# Binding a thioredoxin-dependent peroxiredoxin

How does a helix grip a surface that is both oily and polar? This site on an archaeal thioredoxin-dependent peroxiredoxin mixes exposed hydrophobic side chains with backbone groups and positive charges. A binder must cover the first without leaving the others short of partners. Every structure and change in binding here is computed, with no measurement to confirm it.

Target: MTLPIGSPAPDFEARDQNNKVVRLSDFRGRHVILYFYPKDNTPGCTVEAVGFQHEMNAFKKHKVVVLGVSTDSVASHCGFAKKHKLSFQLLSDEDKKMSKAYDVLGLLGRVIGLAKRVTYVIDKEGLIEEVFTSVSPAEHAKDLALIFSRRK

Starting minibinder, 89 residues: MLEELISLRNELIDLLEIVKAGKMHVTESVLTAIKDKKKELSKRAEHYEEFGDEDDEGEELEYKKIMVKKIMKEILTLIAQIIYSYKHQ

Computed backbone of the complex, before any changes:
């Protein structure tokens, strides 16, 4: 299950790979792509993150913020972002508060503590606008960039 | 129904990638069981996509619920094996 379209996106407070505190409320006035992924430095998660990095100029052009979230530590995110030269923020959800609030823990994830690959698009007012649950890691970021380019 | 099968399959795909990347260690028998279950879920999801949920009758819906429940029990057995592997690493 995922959160309903049109509902308020749960607020959060989490640290990025540079140990900076990030809150959802920091991004009012911009669209937020909040994408959850299982684990740093795995093939699918790496392809997805590199894909988002490749599209960052398109997202910036349309005033879209990209936030990646996993239950990995700040230190793990720091290494992952450095290794792949990621410029967008990766949020550490070690306590699983974000993953629980966004309902992205599955059956296996609840036991192992890993978020499912789910992407929320949050509008400028903090409401859930779209939800993606069956994404291709290789094409996901490009598909999202096209969505925002067509909005004009 | 289809959404539940896809979600379970995707969790198994994520798990296999984590094991392949060396971020989790499981026994060979557990790895084989994960691969087999992922293949089973992929085949079931493909079937529903091809033929749809044309059968929304009570009897067919009940069969699908029983099947999903059986699949979830099998996955819970896999989870117990994974927990055991973690405790004895």

The binder's helix 1 runs past target P38 to G44 and G106 to R117, while its helix 3 rests on target L107, L108 and V111. Each candidate is built from and compared with the reference, the best design so far.

## Helix 2 and the contact helices

Does V30->L, in helix 2, reduce the binder's affinity?

Result: No, predicted affinity is about the same, and the reference stays. Neither side chain makes steady contact with the target. Binder M24 leaves target I112 at no evident cost.

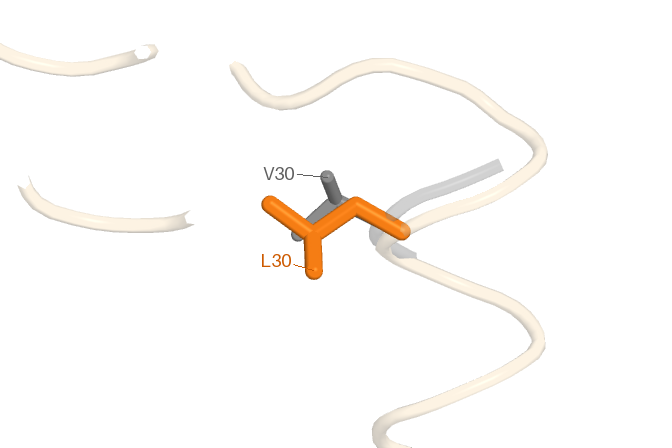
V30->L, with no target residue near enough to draw; close-ups show old side chains in gray, new ones in orange and target residues in blue. In every panel, a dashed line is a polar contact in that particular model; only those that persist from model to model count as bonds in the text.

How do L8->R, E11->L and E17->A, all in helix 1, affect complex formation?

Result: It is predicted to be strongly disfavoured, and no reliable pose emerges. In the reference, L8 grazes target L107. E11 packs against target G106, L108 and K116 and hydrogen-bonds to the backbone of L107 and L108, while E17 touches target P43 and bonds to the G44 backbone. Leucine and alanine side chains cannot make such bonds, though the blame cannot be divided.

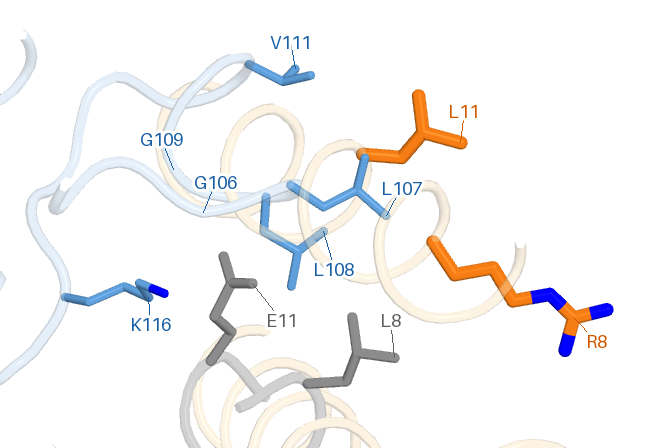
E11->L and L8->R laid onto the earlier pose, beside target G106 to G109, V111 and K116.

Is the candidate with D14->N, I79->K and Y86->R affinity-enhancing, affinity-reducing or neutral?

Result: Sharply affinity-reducing in the prediction, with no dependable pose. D14, in helix 1, touches target P38 and forms a salt bridge with R117, which neutral asparagine cannot keep. In helix 3, lysine brings charge to where I79 meets target L107, L108 and V111, while Y86 has no steady contact to lose. Either of the first two replacements could be costly.

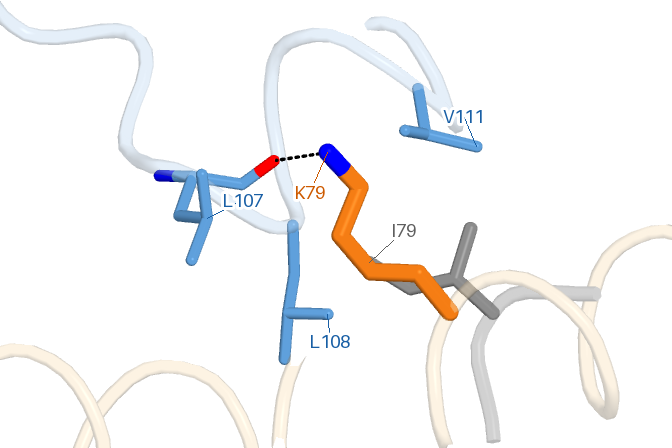
I79->K beside target L107, L108 and V111.

## Along helix 1

What does L8->V do to the strength of the complex?

Result: It is predicted to strengthen it, and this candidate becomes the reference. Valine, like leucine, only brushes target L107. Binder M24 loses target I112, and binder I75 and L76 stop packing against L107, so the contacts do not explain the gain.

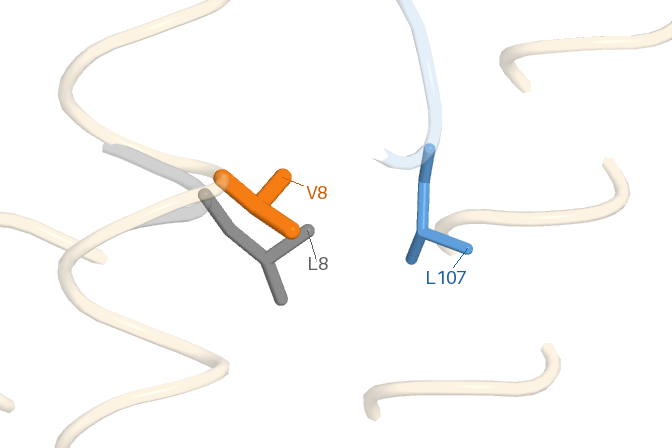
L8->V beside target L107.

Weaker or stronger: the binder with E3->R?

Result: Neither, by prediction, so we keep the reference. Neither residue holds a steady target contact, which probably explains why reversing the charge matters so little.

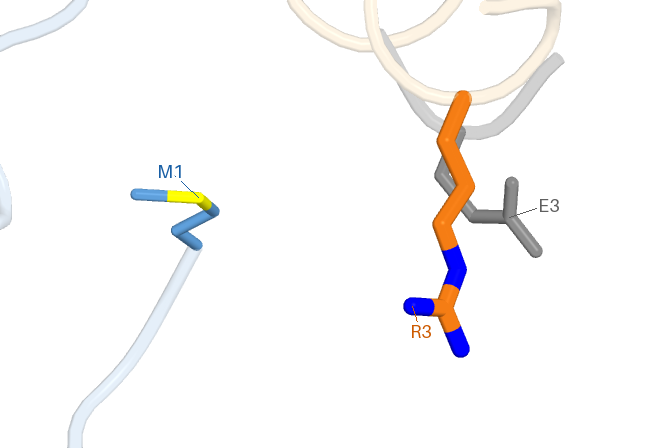
E3->R near target M1.

Better, worse or a tie: N10->G, E11->R and L15->F together?

Result: Far worse in predicted binding, with no trustworthy pose. N10 grazes target T133 and S134, and L15 grazes target I112. E11, whose backbone bonds in this reference extend to target G109, gives way to a positive side chain beside target K116. That looks unfavourable, but helix-loosening glycine and bulky phenylalanine may contribute.

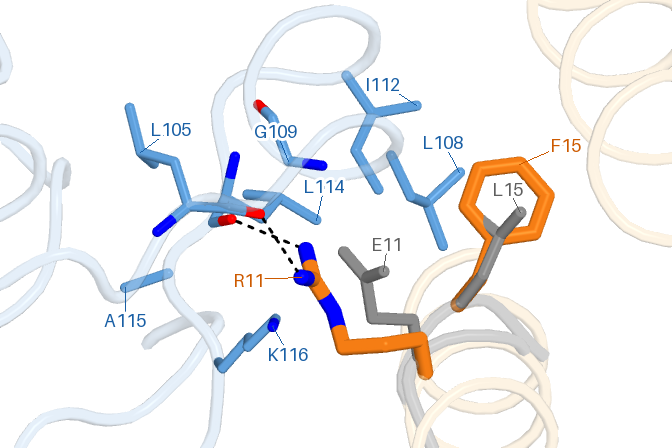
E11->R and L15->F among target L105, L108, G109, I112 and L114 to K116.

Do E4->T and E17->V reduce affinity?

Result: Yes, predicted affinity falls steeply, and the pose is uncertain. E4 only skims target M1, whereas E17 hydrogen-bonds to the target G44 backbone. Valine cannot supply that bond, making it the likelier cause, though it is not tested alone.

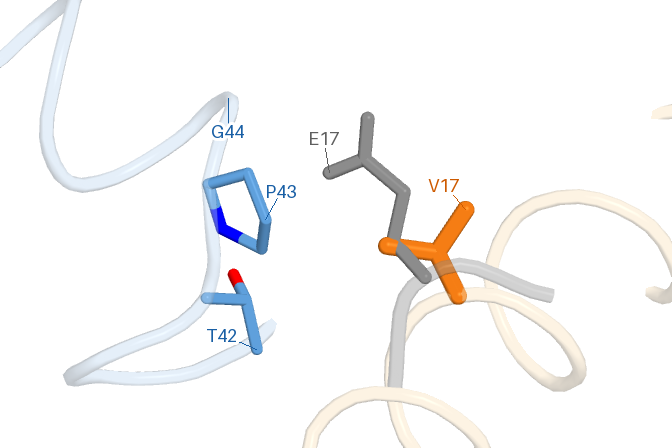
E17->V beside target T42, P43 and G44.

## Around target L108

What happens to complex formation with I82->L, in helix 3?

Result: It is predicted to be essentially unaffected, and the reference stands. Isoleucine lightly touches target L108 and I112, and leucine only L108, while binder M24 regains I112. This peripheral position seems to accept either shape.

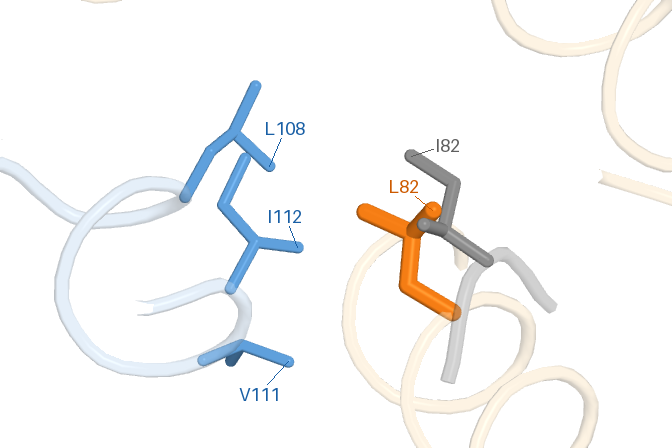
I82->L near target L108, V111 and I112.

How would you classify E4->Q, E11->N and E17->K together: enhancing, reducing or neutral?

Result: Strongly affinity-reducing, as modelled, without a credible pose. E4 has only its faint touch on target M1 to lose. Asparagine is shorter than E11 and uncharged, and lysine reverses the charge of E17, so the backbone bonds at target L107 to G109 and at G44 may both suffer.

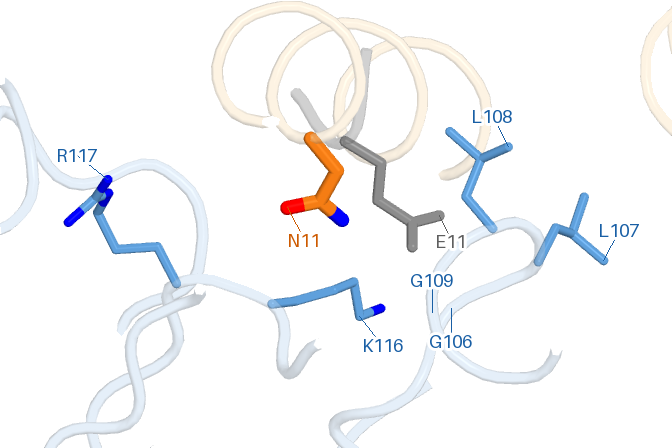
E11->N laid onto the earlier pose, beside target G106 to G109, K116 and R117.

What does L12->F, in helix 1, do to the complex?

Result: It weakens the modelled complex. Leucine packs against target L108, but phenylalanine finds no steady contact. Binder E11 gains packing on target L107 yet loses its G109 bond, while binder I18 leaves target L114 and binder I79 leaves L108. The ring may be too bulky here.

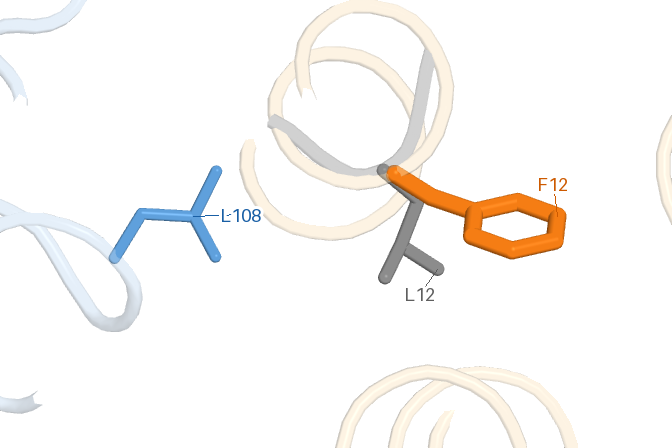
L12->F beside target L108.

Is binding weaker or stronger with I6->N, E11->T and I82->M?

Result: Much weaker by prediction, and no pose is convincing. I6 just reaches target S134, and I82 just reaches target L108 and I112. E11 has far more to lose, and short, neutral threonine probably cannot replace its backbone bonds, although this candidate does not isolate that effect.

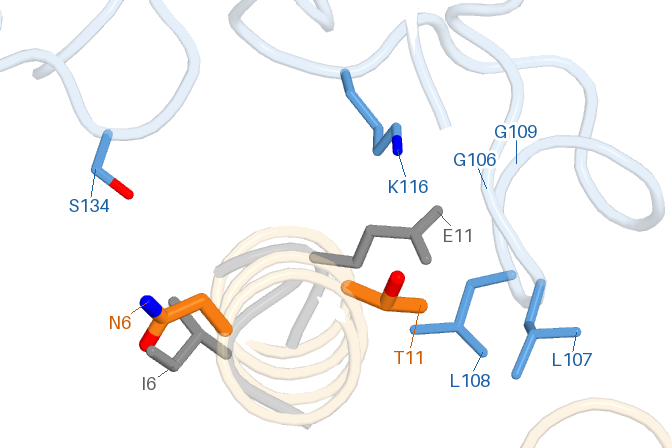
E11->T and I6->N laid onto the earlier pose, with target G106 to G109, K116 and S134.

Would you tag L15->Q as better, worse or a tie?

Result: Worse, in predicted binding. Leucine grazes target I112, whereas glutamine packs against target L108 and the pose shifts. Binder I18 gains target P38 and T42. Binder E11 gains packing on target L107 but loses L108 packing and its G109 bond, and binder S7 loses its bond to target K116. A polar amide may sit poorly on this oily patch.

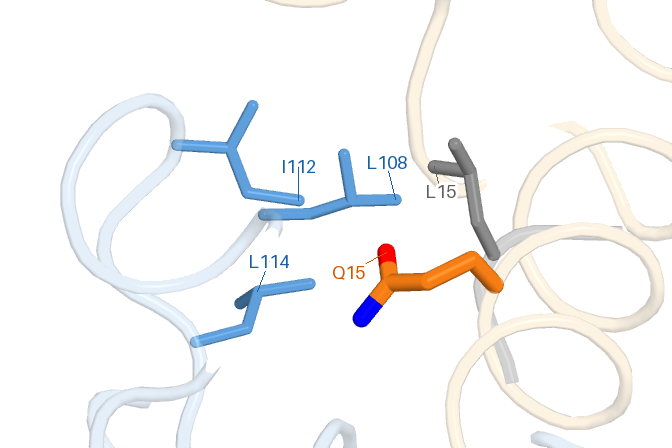
L15->Q among target L108, I112 and L114.

## Target P38 to G44 and G106 to I112

Do I18->W in helix 1 and I75->E in helix 3 reduce affinity?

Result: Yes, they are predicted to reduce it. I18 packs against target K39 and L114, while tryptophan spreads over P38, T42, L108 and L114. E75 lacks the light touch of I75 on target L107. The binder shifts and gains some packing on target L107 and I112, but loses the bonds from E11 to target G109 and from E17 to target G44, along with D14's packing on target P38. Extra bulk may displace these polar contacts, though neither replacement is isolated.

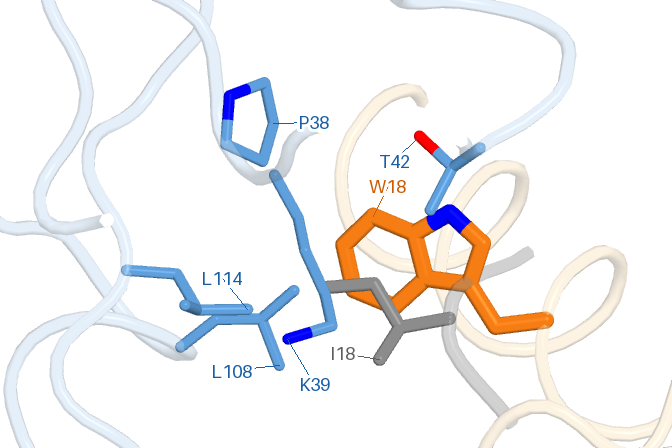
I18->W among target P38, K39, T42, L108 and L114.

How does complex formation respond to E17->D, V30->L and L61->G?

Result: It is predicted to be strongly favoured, giving a new reference. Aspartate keeps the bond to the target G44 backbone, adds one to T42, and packs against T42 and P43. Binder N10 gains a bond to the target T133 backbone, binder K23 reaches target N41 and binder I82 reaches target L108, while binder I18 and I79 lose target L114 and V111, respectively. Positions 30 and 61, in helices 2 and 3, have no steady target contact, and V30->L alone was neutral earlier. The shorter acid is a plausible cause, but G61 may contribute.

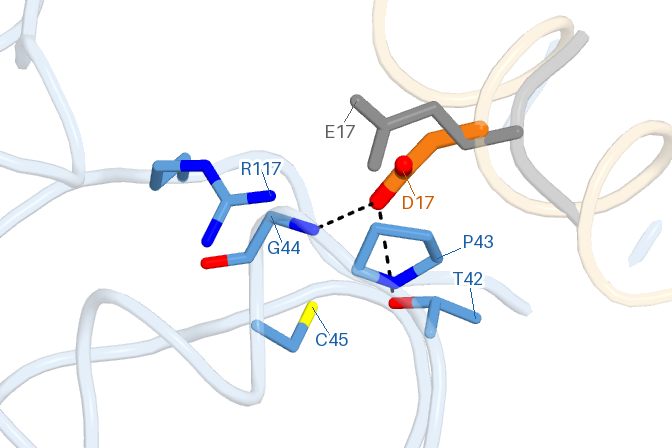
E17->D beside target T42 to C45 and R117.

Is E11->Q affinity-enhancing, affinity-reducing or neutral?

Result: Strongly affinity-reducing, according to the prediction. Glutamine retains packing on target K116 but loses G106, L108 and the backbone bonds to L107, L108 and G109. Binder N10 also loses its bond to target T133, while binder I18 regains target L114. Since the size hardly changes, we can infer that the carboxylate matters, probably by accepting hydrogen bonds from backbone NH groups where a target helix begins.

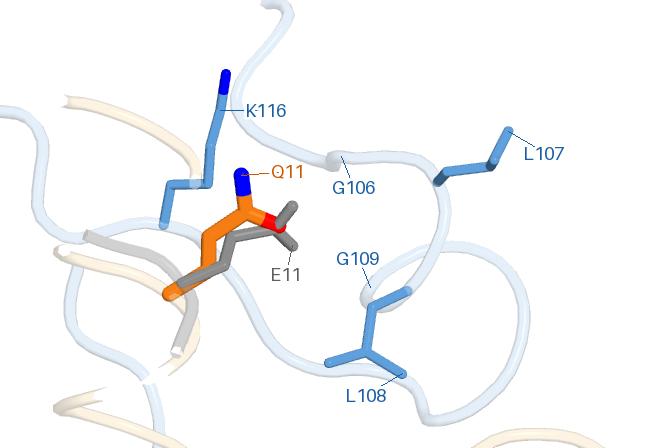
E11->Q beside target G106 to G109 and K116.

What do M24->L, in a loop, and I83->E, in helix 3, do to the complex?

Result: They strengthen it in the prediction, and both enter the reference. Position 24 has no steady contact before or after. Glutamate packs against target V111 as isoleucine does, presumably through its methylene groups. Binder E4 gains target L107, and binder Y86 bonds to the target I112 backbone. These indirect gains cannot be assigned to either replacement.

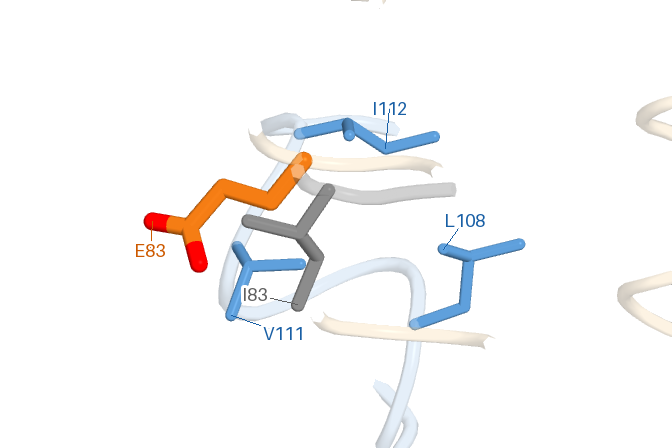
I83->E near target L108, V111 and I112.

Weaker or stronger: the binder with E11->V and A21->L, both in helix 1?

Result: Far weaker, as computed, with no reliable pose. Valine cannot make E11's bonds to the backbone of target L107 to G109, and leucine may crowd target T42, against which small A21 packs.

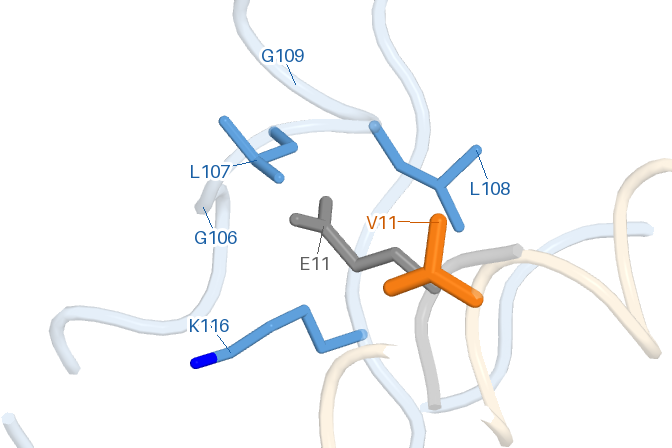
E11->V beside target G106 to G109 and K116.

## The whole interface

The best design carries L8->V, E17->D, M24->L, V30->L, L61->G and I83->E. It is predicted to bind far better than the start, with a confidently modelled interface.

Final sequence: MLEELISVRNELIDLLDIVKAGKLHVTESLLTAIKDKKKELSKRAEHYEEFGDEDDEGEEGEYKKIMVKKIMKEILTLIAQIEYSYKHQ

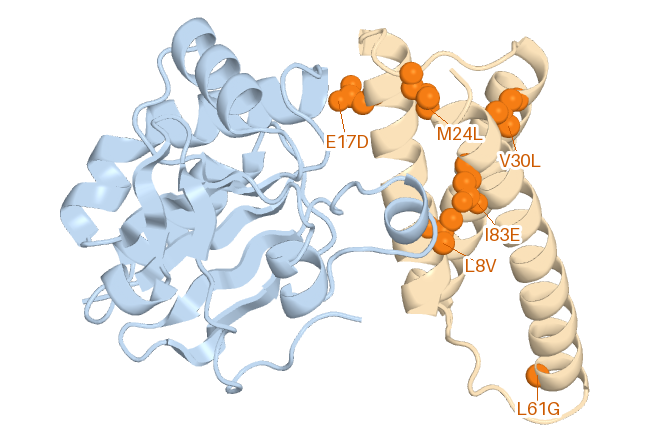
The final complex, with the target pale blue, the binder pale orange and side chains that differ from the start as orange spheres.

What does this target want? The predictions favour glutamate at binder position 11, against the backbone of target L107 to G109. Every candidate lacking it fares far worse, even with glutamine as the sole replacement. They also favour an acid at 17, preferably aspartate, facing target T42 to G44, and D14 paired with target R117, though both positions change only in combinations. Binder S7 adds a bond to target K116.

Around these polar contacts, the predictions favour moderate aliphatic side chains: V8, L12, L15 and I79 by target L107 and L108, and I18 by target K39 and T42. At the edge, binder 82 accepts leucine and 83 accepts glutamate. They disfavour phenylalanine at 12 and glutamine at 15 and, less certainly, tryptophan at 18 and lysine at 79. Avoid gaining packing at the expense of the hydrogen bonds to the target's backbone.